# A nanobody against V-type ATPase subunit E

A valine sits midway along a strand of subunit E of the Bacillota V-type proton ATPase, with acidic residues on the nearby turns and helices. This run edited a nanobody modelled against that surface. Every structure and binding effect here was computed, and none was measured.

Target: MLDEKMKLEEYFKEEIQRVSDIQISGIEREIEQIRKKTIASLEQSAQTEAGMLRETELREMQSEHAIALSRLHEDTNRKLMAKRKELNEAVFDEVKQRMLAYCESEAYKTMLLDKLDKLAEHAQEHAVLHMAKKDERYLKMLCERYGHGCVGEVDTSISIGGFLLACEDSGIVIDETFDTAIEEQRSWFYTNSGLFIK

Starting nanobody: QVQLQESGGGSVQAGGSLTLSCAASGYTDSIKAMGWFRQAPGKENEGVAAIYLSGGITTYADSVKGRFTISRDNAKDTVYLRMNSLKPEDTAIYYCASARRRGSLFKDYDYWGQGTQVTVSS

This is the structural model for those sequences.
């Protein structure tokens, strides 16, 4: 009686332990599966975040390079424009000095008379002849040769030479100044160089 | 190579005043003269006022002498047409123009603006 009762209690203890071991092992496998899934999820999130950060940094670097390239192009264009301006100024300063020297020659007086005689073929009434201060000595002679009530004026806007013949009533201006001739060559050079950005 | 932009047009009563402006851009050093022209409905384009930039020599159509004044500012790239004592017959599209070469101040214009409307009500 006691031995049978003790054997049954021992059997119950073993069965309870066996079932508990099975349940514990099942729970341990479930915990391990959850741990593996959690680690895999965290690894994938970290990889996704690293990829997003890399893309962002690459995009920022590409933007910085585009900005730097644009600034380099702007600076290069600015330097080219400055150099072109310097060269133009030097060339046209030399042309100006040669024209001023020409204005002291007898050929200059002959040129003024020849130009005026051609204009007198279709003379304007009451024209005003404009010349630089240095050429004031020619005004009376040229106006008398032109005729038709022509009067002479010194014009401070004329700095190199030649003359400007104007009639405001008829709206006619004939500009034979060296000042304009030089500016036409300067404008032609800018127009036809093809090297500058507008 | 030269671009011209007019502004200042609009509607006014007879006897009123308007000032038009024309801003030039591009290769403006090539400009020798600037002028204002107008075209009324059913009428030909006519010169109104012009200025030769060297020496400031001006001319006006007989119909506007004493009422209109062309001028330029010291920046040299803008010209103005001050219109006083406006009449209904001054109603037109007003065009700014520039010329690169000498000649008649109402002829041989190379570059033209798009125009601005001026309307004068009686």

Numbering is sequential along each chain, so residues numbered 130 or above are the target's. Each variant was compared with the baseline, the best design up to that point.

## The strand and its flanks

The first variant put glutamate in place of Gly103, valine in place of Ser104 and threonine in place of Leu105. In this stretch of CDR3, Gly103 and Leu105 made backbone hydrogen bonds to the target's Val173 and Gly171 respectively, while Ser104 only grazed the strand. What the edits did, basically, was reduce predicted binding. No reliable pose emerged, perhaps because the backbone pairing was disturbed.

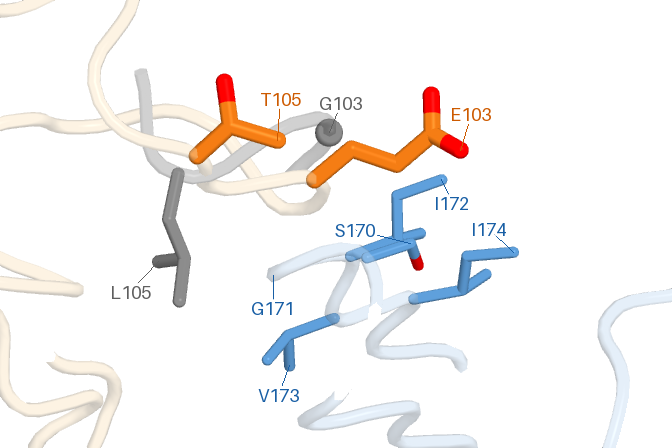
Threonine in place of Leu105 and glutamate in place of Gly103 near Gly171 and Val173, with old side chains gray, new ones orange and target residues blue. Dashes in these pictures mark polar contacts in a single prediction; the description keeps to bonds found in a majority of the models.

Next came leucine in place of Ser54, threonine in place of Leu105 and tryptophan in place of Phe106. Ser54, in CDR2, brushed Ser157 and Leu164, Leu105 lay against Gly171 and Val173, and Phe106 had no lasting contact. The prediction was strongly affinity-enhancing, and this became the baseline. Leu54 packed against Ser157, Leu164 and Thr177, while the other two new residues made only light contact. Ser104 now paired with the Val173 backbone. Burying the leucine plausibly helped, though no edit was isolated.

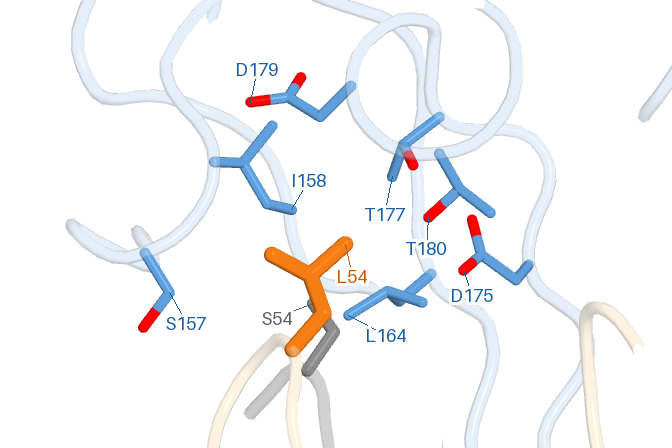
Leucine in place of Ser54, beside Ser157, Leu164 and Thr177.

## The acidic helix and its approaches

Arg102 now lay across Asp175, Thr180 and Ala181 and formed a salt bridge with Glu184. Histidine in place of Arg102 appeared to impair predicted binding severely. The model found no convincing pose. Histidine is shorter and mostly neutral, so it probably could not supply the reach and charge.

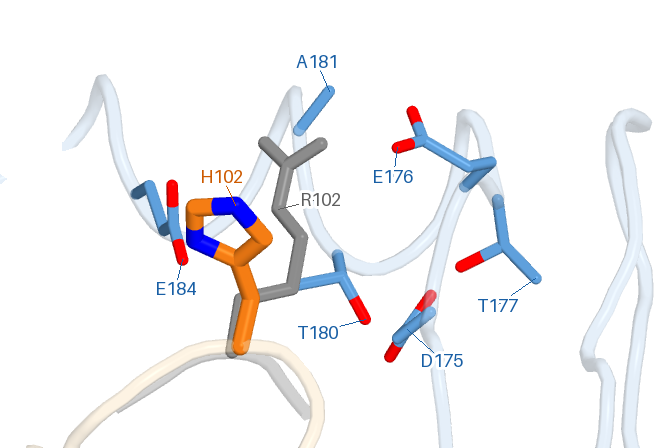
Histidine in place of Arg102, near Asp175, Thr180 and Glu184.

Lys32, in CDR1, rested on Thr180. With histidine in place of Lys32, affinity was expected to hold about steady, and the baseline stayed. His32 skimmed Thr180 and Glu184, suggesting that the lysine's packing mattered little at this stage.

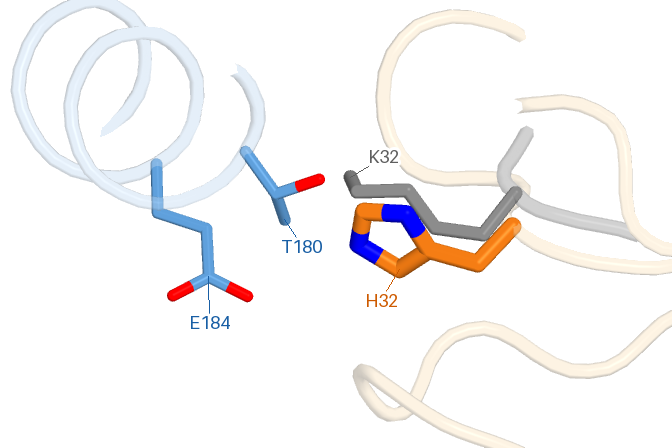
Histidine in place of Lys32, beside Thr180 and Glu184.

Another variant combined tyrosine in place of Leu54, asparagine in place of Gly55, glycine in place of Ile57 and serine in place of Arg102. Leu54 and Arg102 sat as described, Gly55 grazed the Ser157 loop, and Ile57 covered His130, Leu164, Ala166 and Val173. Here the edits lowered predicted affinity sharply. No pose was trustworthy, but stripping out both hydrophobic bulk and a salt bridge was a likely cause.

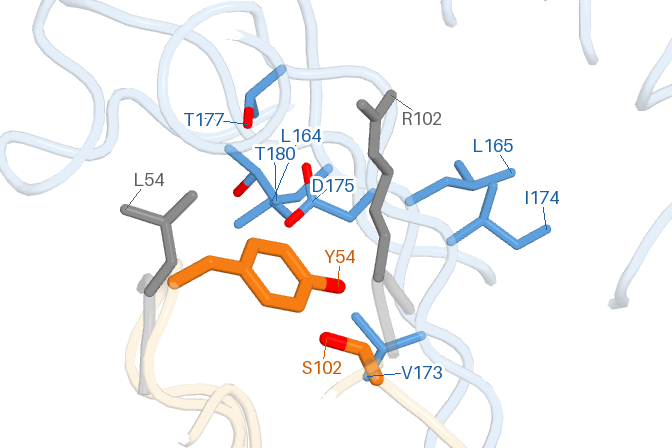
Tyrosine in place of Leu54 and serine in place of Arg102, laid onto the baseline's pose near Leu164, Asp175 and Thr180.

## CDR3 along the strand

Thr105 made only glancing contact with Gly171 and Ile172. Carrying alanine in place of Thr105, the binder formed a modelled interaction that roughly matched the baseline's, and threonine stayed. Alanine touched the same residues just as lightly, so the threonine's extra atoms seemed to be contributing little.

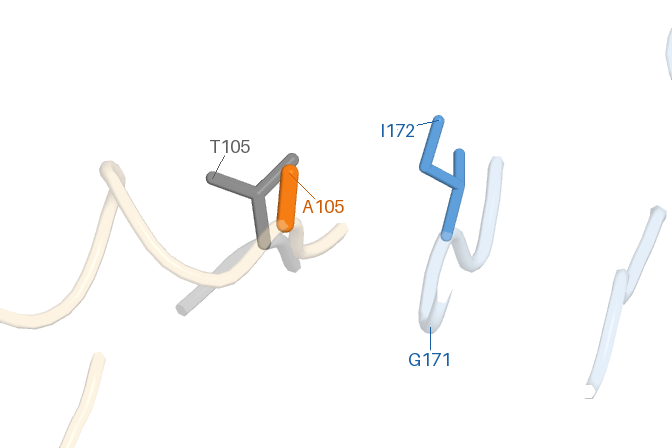
Alanine in place of Thr105, beside Gly171 and Ile172.

Then came phenylalanine in place of Arg100, which had no stable contact, and glutamate in place of Gly103, which now only skirted Val173 and Asp175. What this pair did was boost predicted binding, and both were kept. Phe100 stayed off the target, while Glu103 packed on Ile174. Lys32 gained a salt bridge to Glu184, and Arg102 gained hydrogen bonds to the backbones of Asp175 and Thr177. The loop may have settled more snugly, through either edit or both.

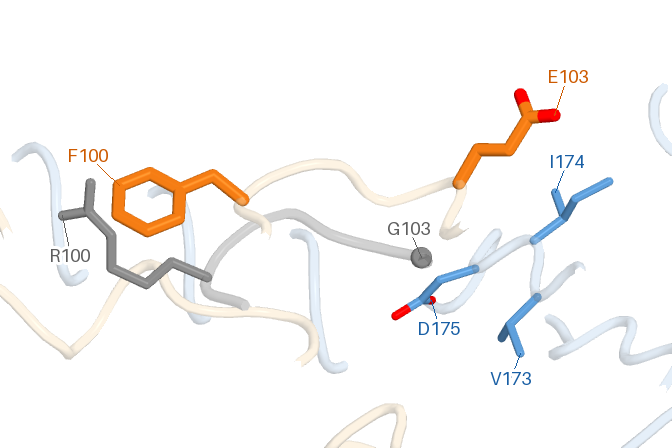
Glutamate in place of Gly103 and phenylalanine in place of Arg100, with Val173, Ile174 and Asp175.

Ser104 held Val173 through its backbone. Valine in place of Ser104 was predicted to be affinity-enhancing and joined the baseline. The hydrogen bond survived and Thr105 packed on Ile172, although Ile57 left Val173. Valine's preference for an extended backbone may have steadied the pairing. The baseline now held all three edits of the first variant, so their effect evidently depended on the surrounding sequence.

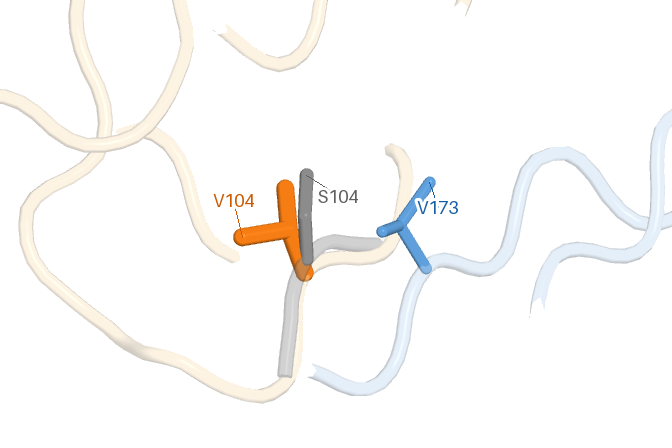
Valine in place of Ser104, opposite Val173.

## Across the helix and the CDR2 patch

The next variant had threonine in place of Ser30, tyrosine in place of Arg102 and glycine in place of Thr105. The old residues, respectively, grazed Ser187, bridged to Glu184 and packed on Ile172. The set appeared to impair predicted binding greatly. Thr30 made no regular contact and Gly105 lost the packing. Tyr102 kept the backbone bond to Asp175 but offered Glu184 only a neutral hydrogen bond. The missing charge was a suspect, consistent with the histidine result.

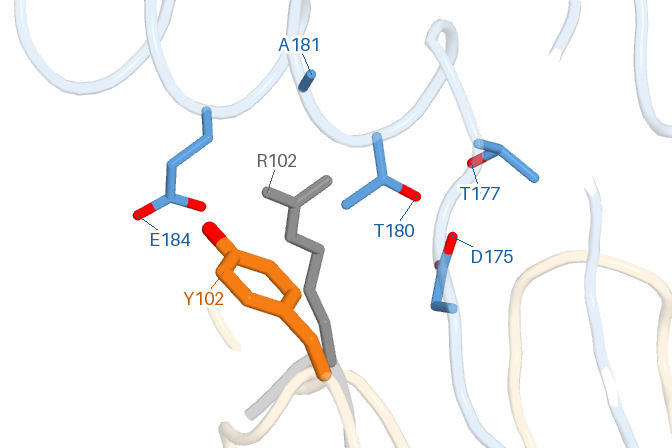
Tyrosine in place of Arg102, near Asp175, Thr180 and Glu184.

Serine in place of Tyr27 came with glutamine in place of Tyr52 and leucine in place of Gly55. Tyr27 brushed Thr191, Tyr52 covered Leu164 and Val173 while hydrogen-bonding to Asp175, and the Gly55 backbone bonded to Ser157. With these edits, affinity was expected to fall steeply. The model could not place the binder with confidence. Losing the Tyr52 ring or crowding position 55 could have been responsible.

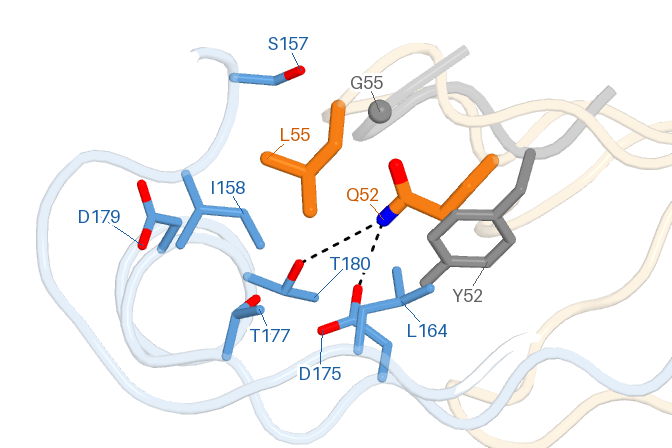
Leucine in place of Gly55 and glutamine in place of Tyr52, near Ser157, Leu164 and Asp175.

Four edits followed: glycine in place of Ser30, phenylalanine in place of Leu53, serine in place of Thr59 and serine in place of Arg101. Only Thr59 had appreciable contact, with Glu168 and Gly171. Here the edits raised predicted affinity, and all were carried forward. Ser59 kept Glu168, the other three stayed clear of the target, and Ile57 regained Val173. These small shifts did not really explain the gain.

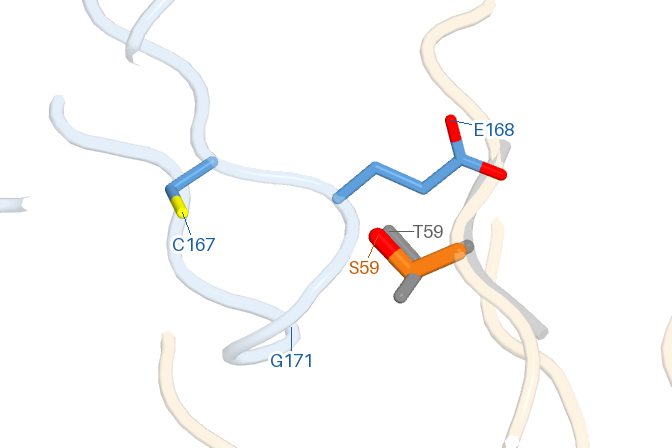
Serine in place of Thr59, near Glu168 and Gly171.

Leu54 still nestled among Ser157, Leu164 and Thr177. Carrying tyrosine in place of Leu54 as its only edit, the binder formed a weaker modelled interaction than the baseline. Tyr54 reached Ile158 and hydrogen-bonded to Asp179 and the Ser157 backbone, but gave up Leu164. Ile57 slipped off Val173, and the binder's Asp62 approached the like-charged Asp169. The new polar bonds apparently did not repay a poorer hydrophobic fit.

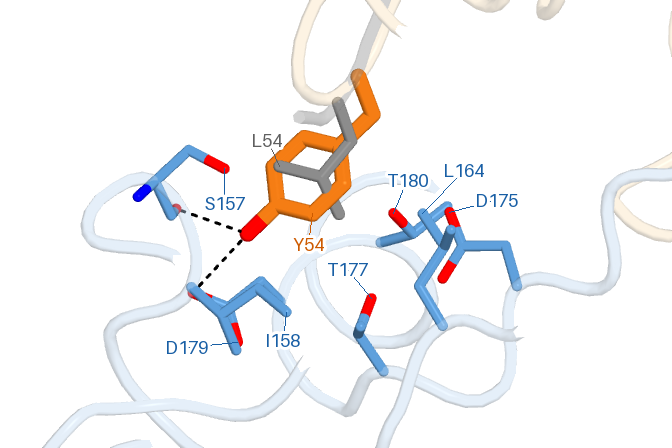
Tyrosine in place of Leu54, among Ser157, Ile158, Leu164 and Asp179.

## Where both loops meet the sheet

One variant put serine in place of Gly55, threonine in place of Ile57, glycine in place of Ser59 and threonine in place of Val104. The originals engaged, in order, Ser157, the patch around Leu164, Glu168 and the Val173 backbone. What these edits did was cut predicted binding heavily. Ser55 traded its bond for contact with Leu164, Thr57 retained only Ala166, and Gly59 scarcely reached Glu168, while Thr104 kept its pairing. Thinner hydrophobic cover was a plausible cause.

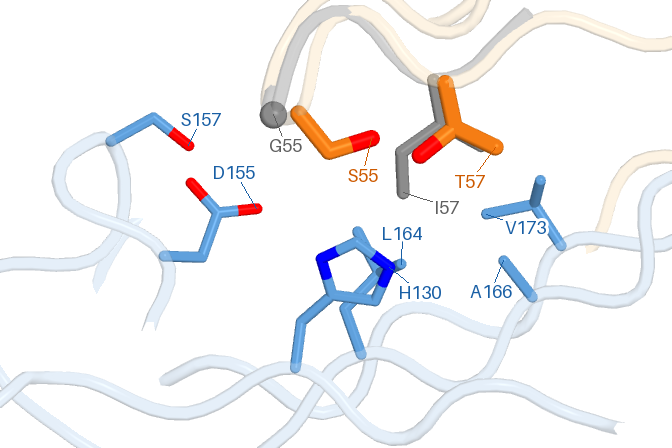
Threonine in place of Ile57 and serine in place of Gly55, near His130, Ser157, Leu164, Ala166 and Val173.

Tyrosine in place of Arg102 returned, with glutamine in place of Trp106. Arg102 bridged to Glu184, and Trp106 lay on Gly171 and bonded to the Ser170 backbone. The prediction was strongly affinity-reducing. No dependable pose formed, possibly because CDR3 had lost a hold at each end.

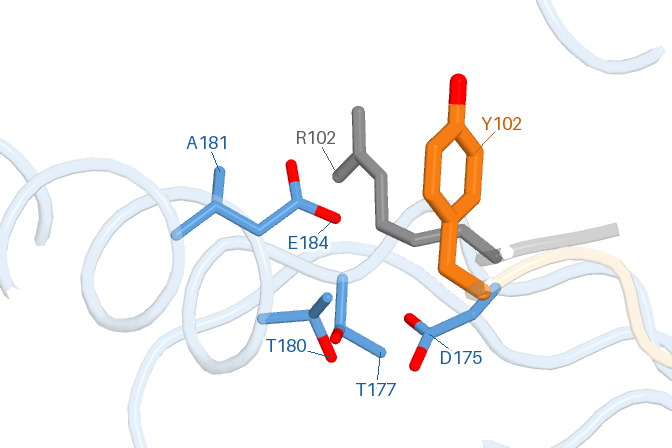
Tyrosine in place of Arg102, with Asp175, Thr180 and Glu184.

Glutamate in place of Gly55 was combined with threonine in place of Ser59 and isoleucine in place of Val104, at the contacts with Ser157, Glu168 and Val173. These appeared to impair predicted binding severely, and the pose was uncertain. Threonine had been tolerated at 59 earlier, so suspicion fell more on a glutamate near the target's Asp155, or on the bulkier isoleucine.

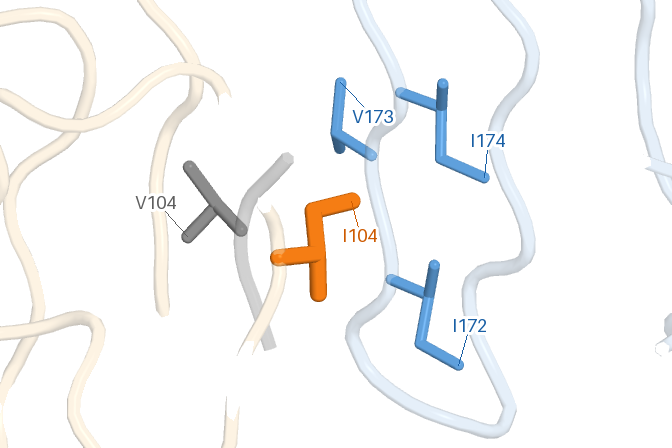
Isoleucine in place of Val104, laid onto the baseline's pose beside Ile172, Val173 and Ile174.

## The whole interface

The best design was the variant that introduced Gly30, Phe53, Ser59 and Ser101. It had a confidently modelled interface and was predicted to bind far better than the start.

Its sequence: QVQLQESGGGSVQAGGSLTLSCAASGYTDGIKAMGWFRQAPGKENEGVAAIYFLGGITSYADSVKGRFTISRDNAKDTVYLRMNSLKPEDTAIYYCASAFSREVTWKDYDYWGQGTQVTVSS

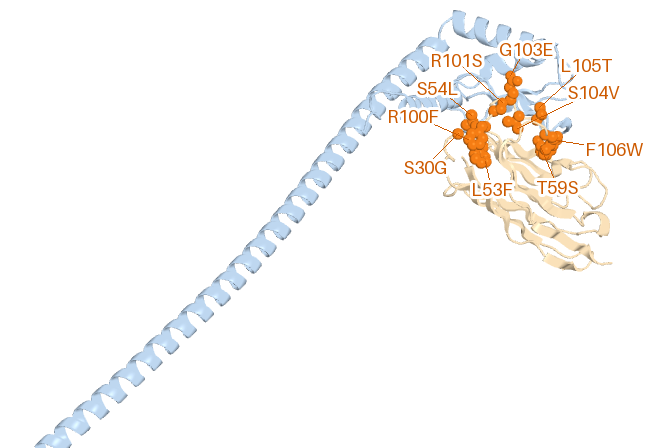
The final complex, with the target pale blue, the binder pale orange and side chains that differ from the start as orange spheres.

The predictions favored hydrophobic cover over the target's Leu164, Ala166 and Val173, supplied by the binder's Tyr52, Leu54 and Ile57, with Gly55 beside them. They favored a CDR3 paired backbone to backbone with the target's strand, Val104 to Val173 and Arg102 to Asp175, with Trp106 resting on Gly171. The acidic rim suited long, positive side chains: Arg102 and Lys32 at Glu184, and framework Lys65 at Asp169.

Positions 32 and 105 tolerated substitution when tested alone. The predictions argued against replacing Arg102 or putting tyrosine at 54. Less directly, since those edits came in groups, they also argued against giving position 55 a side chain or trimming the hydrophobic residues at 52 and 57.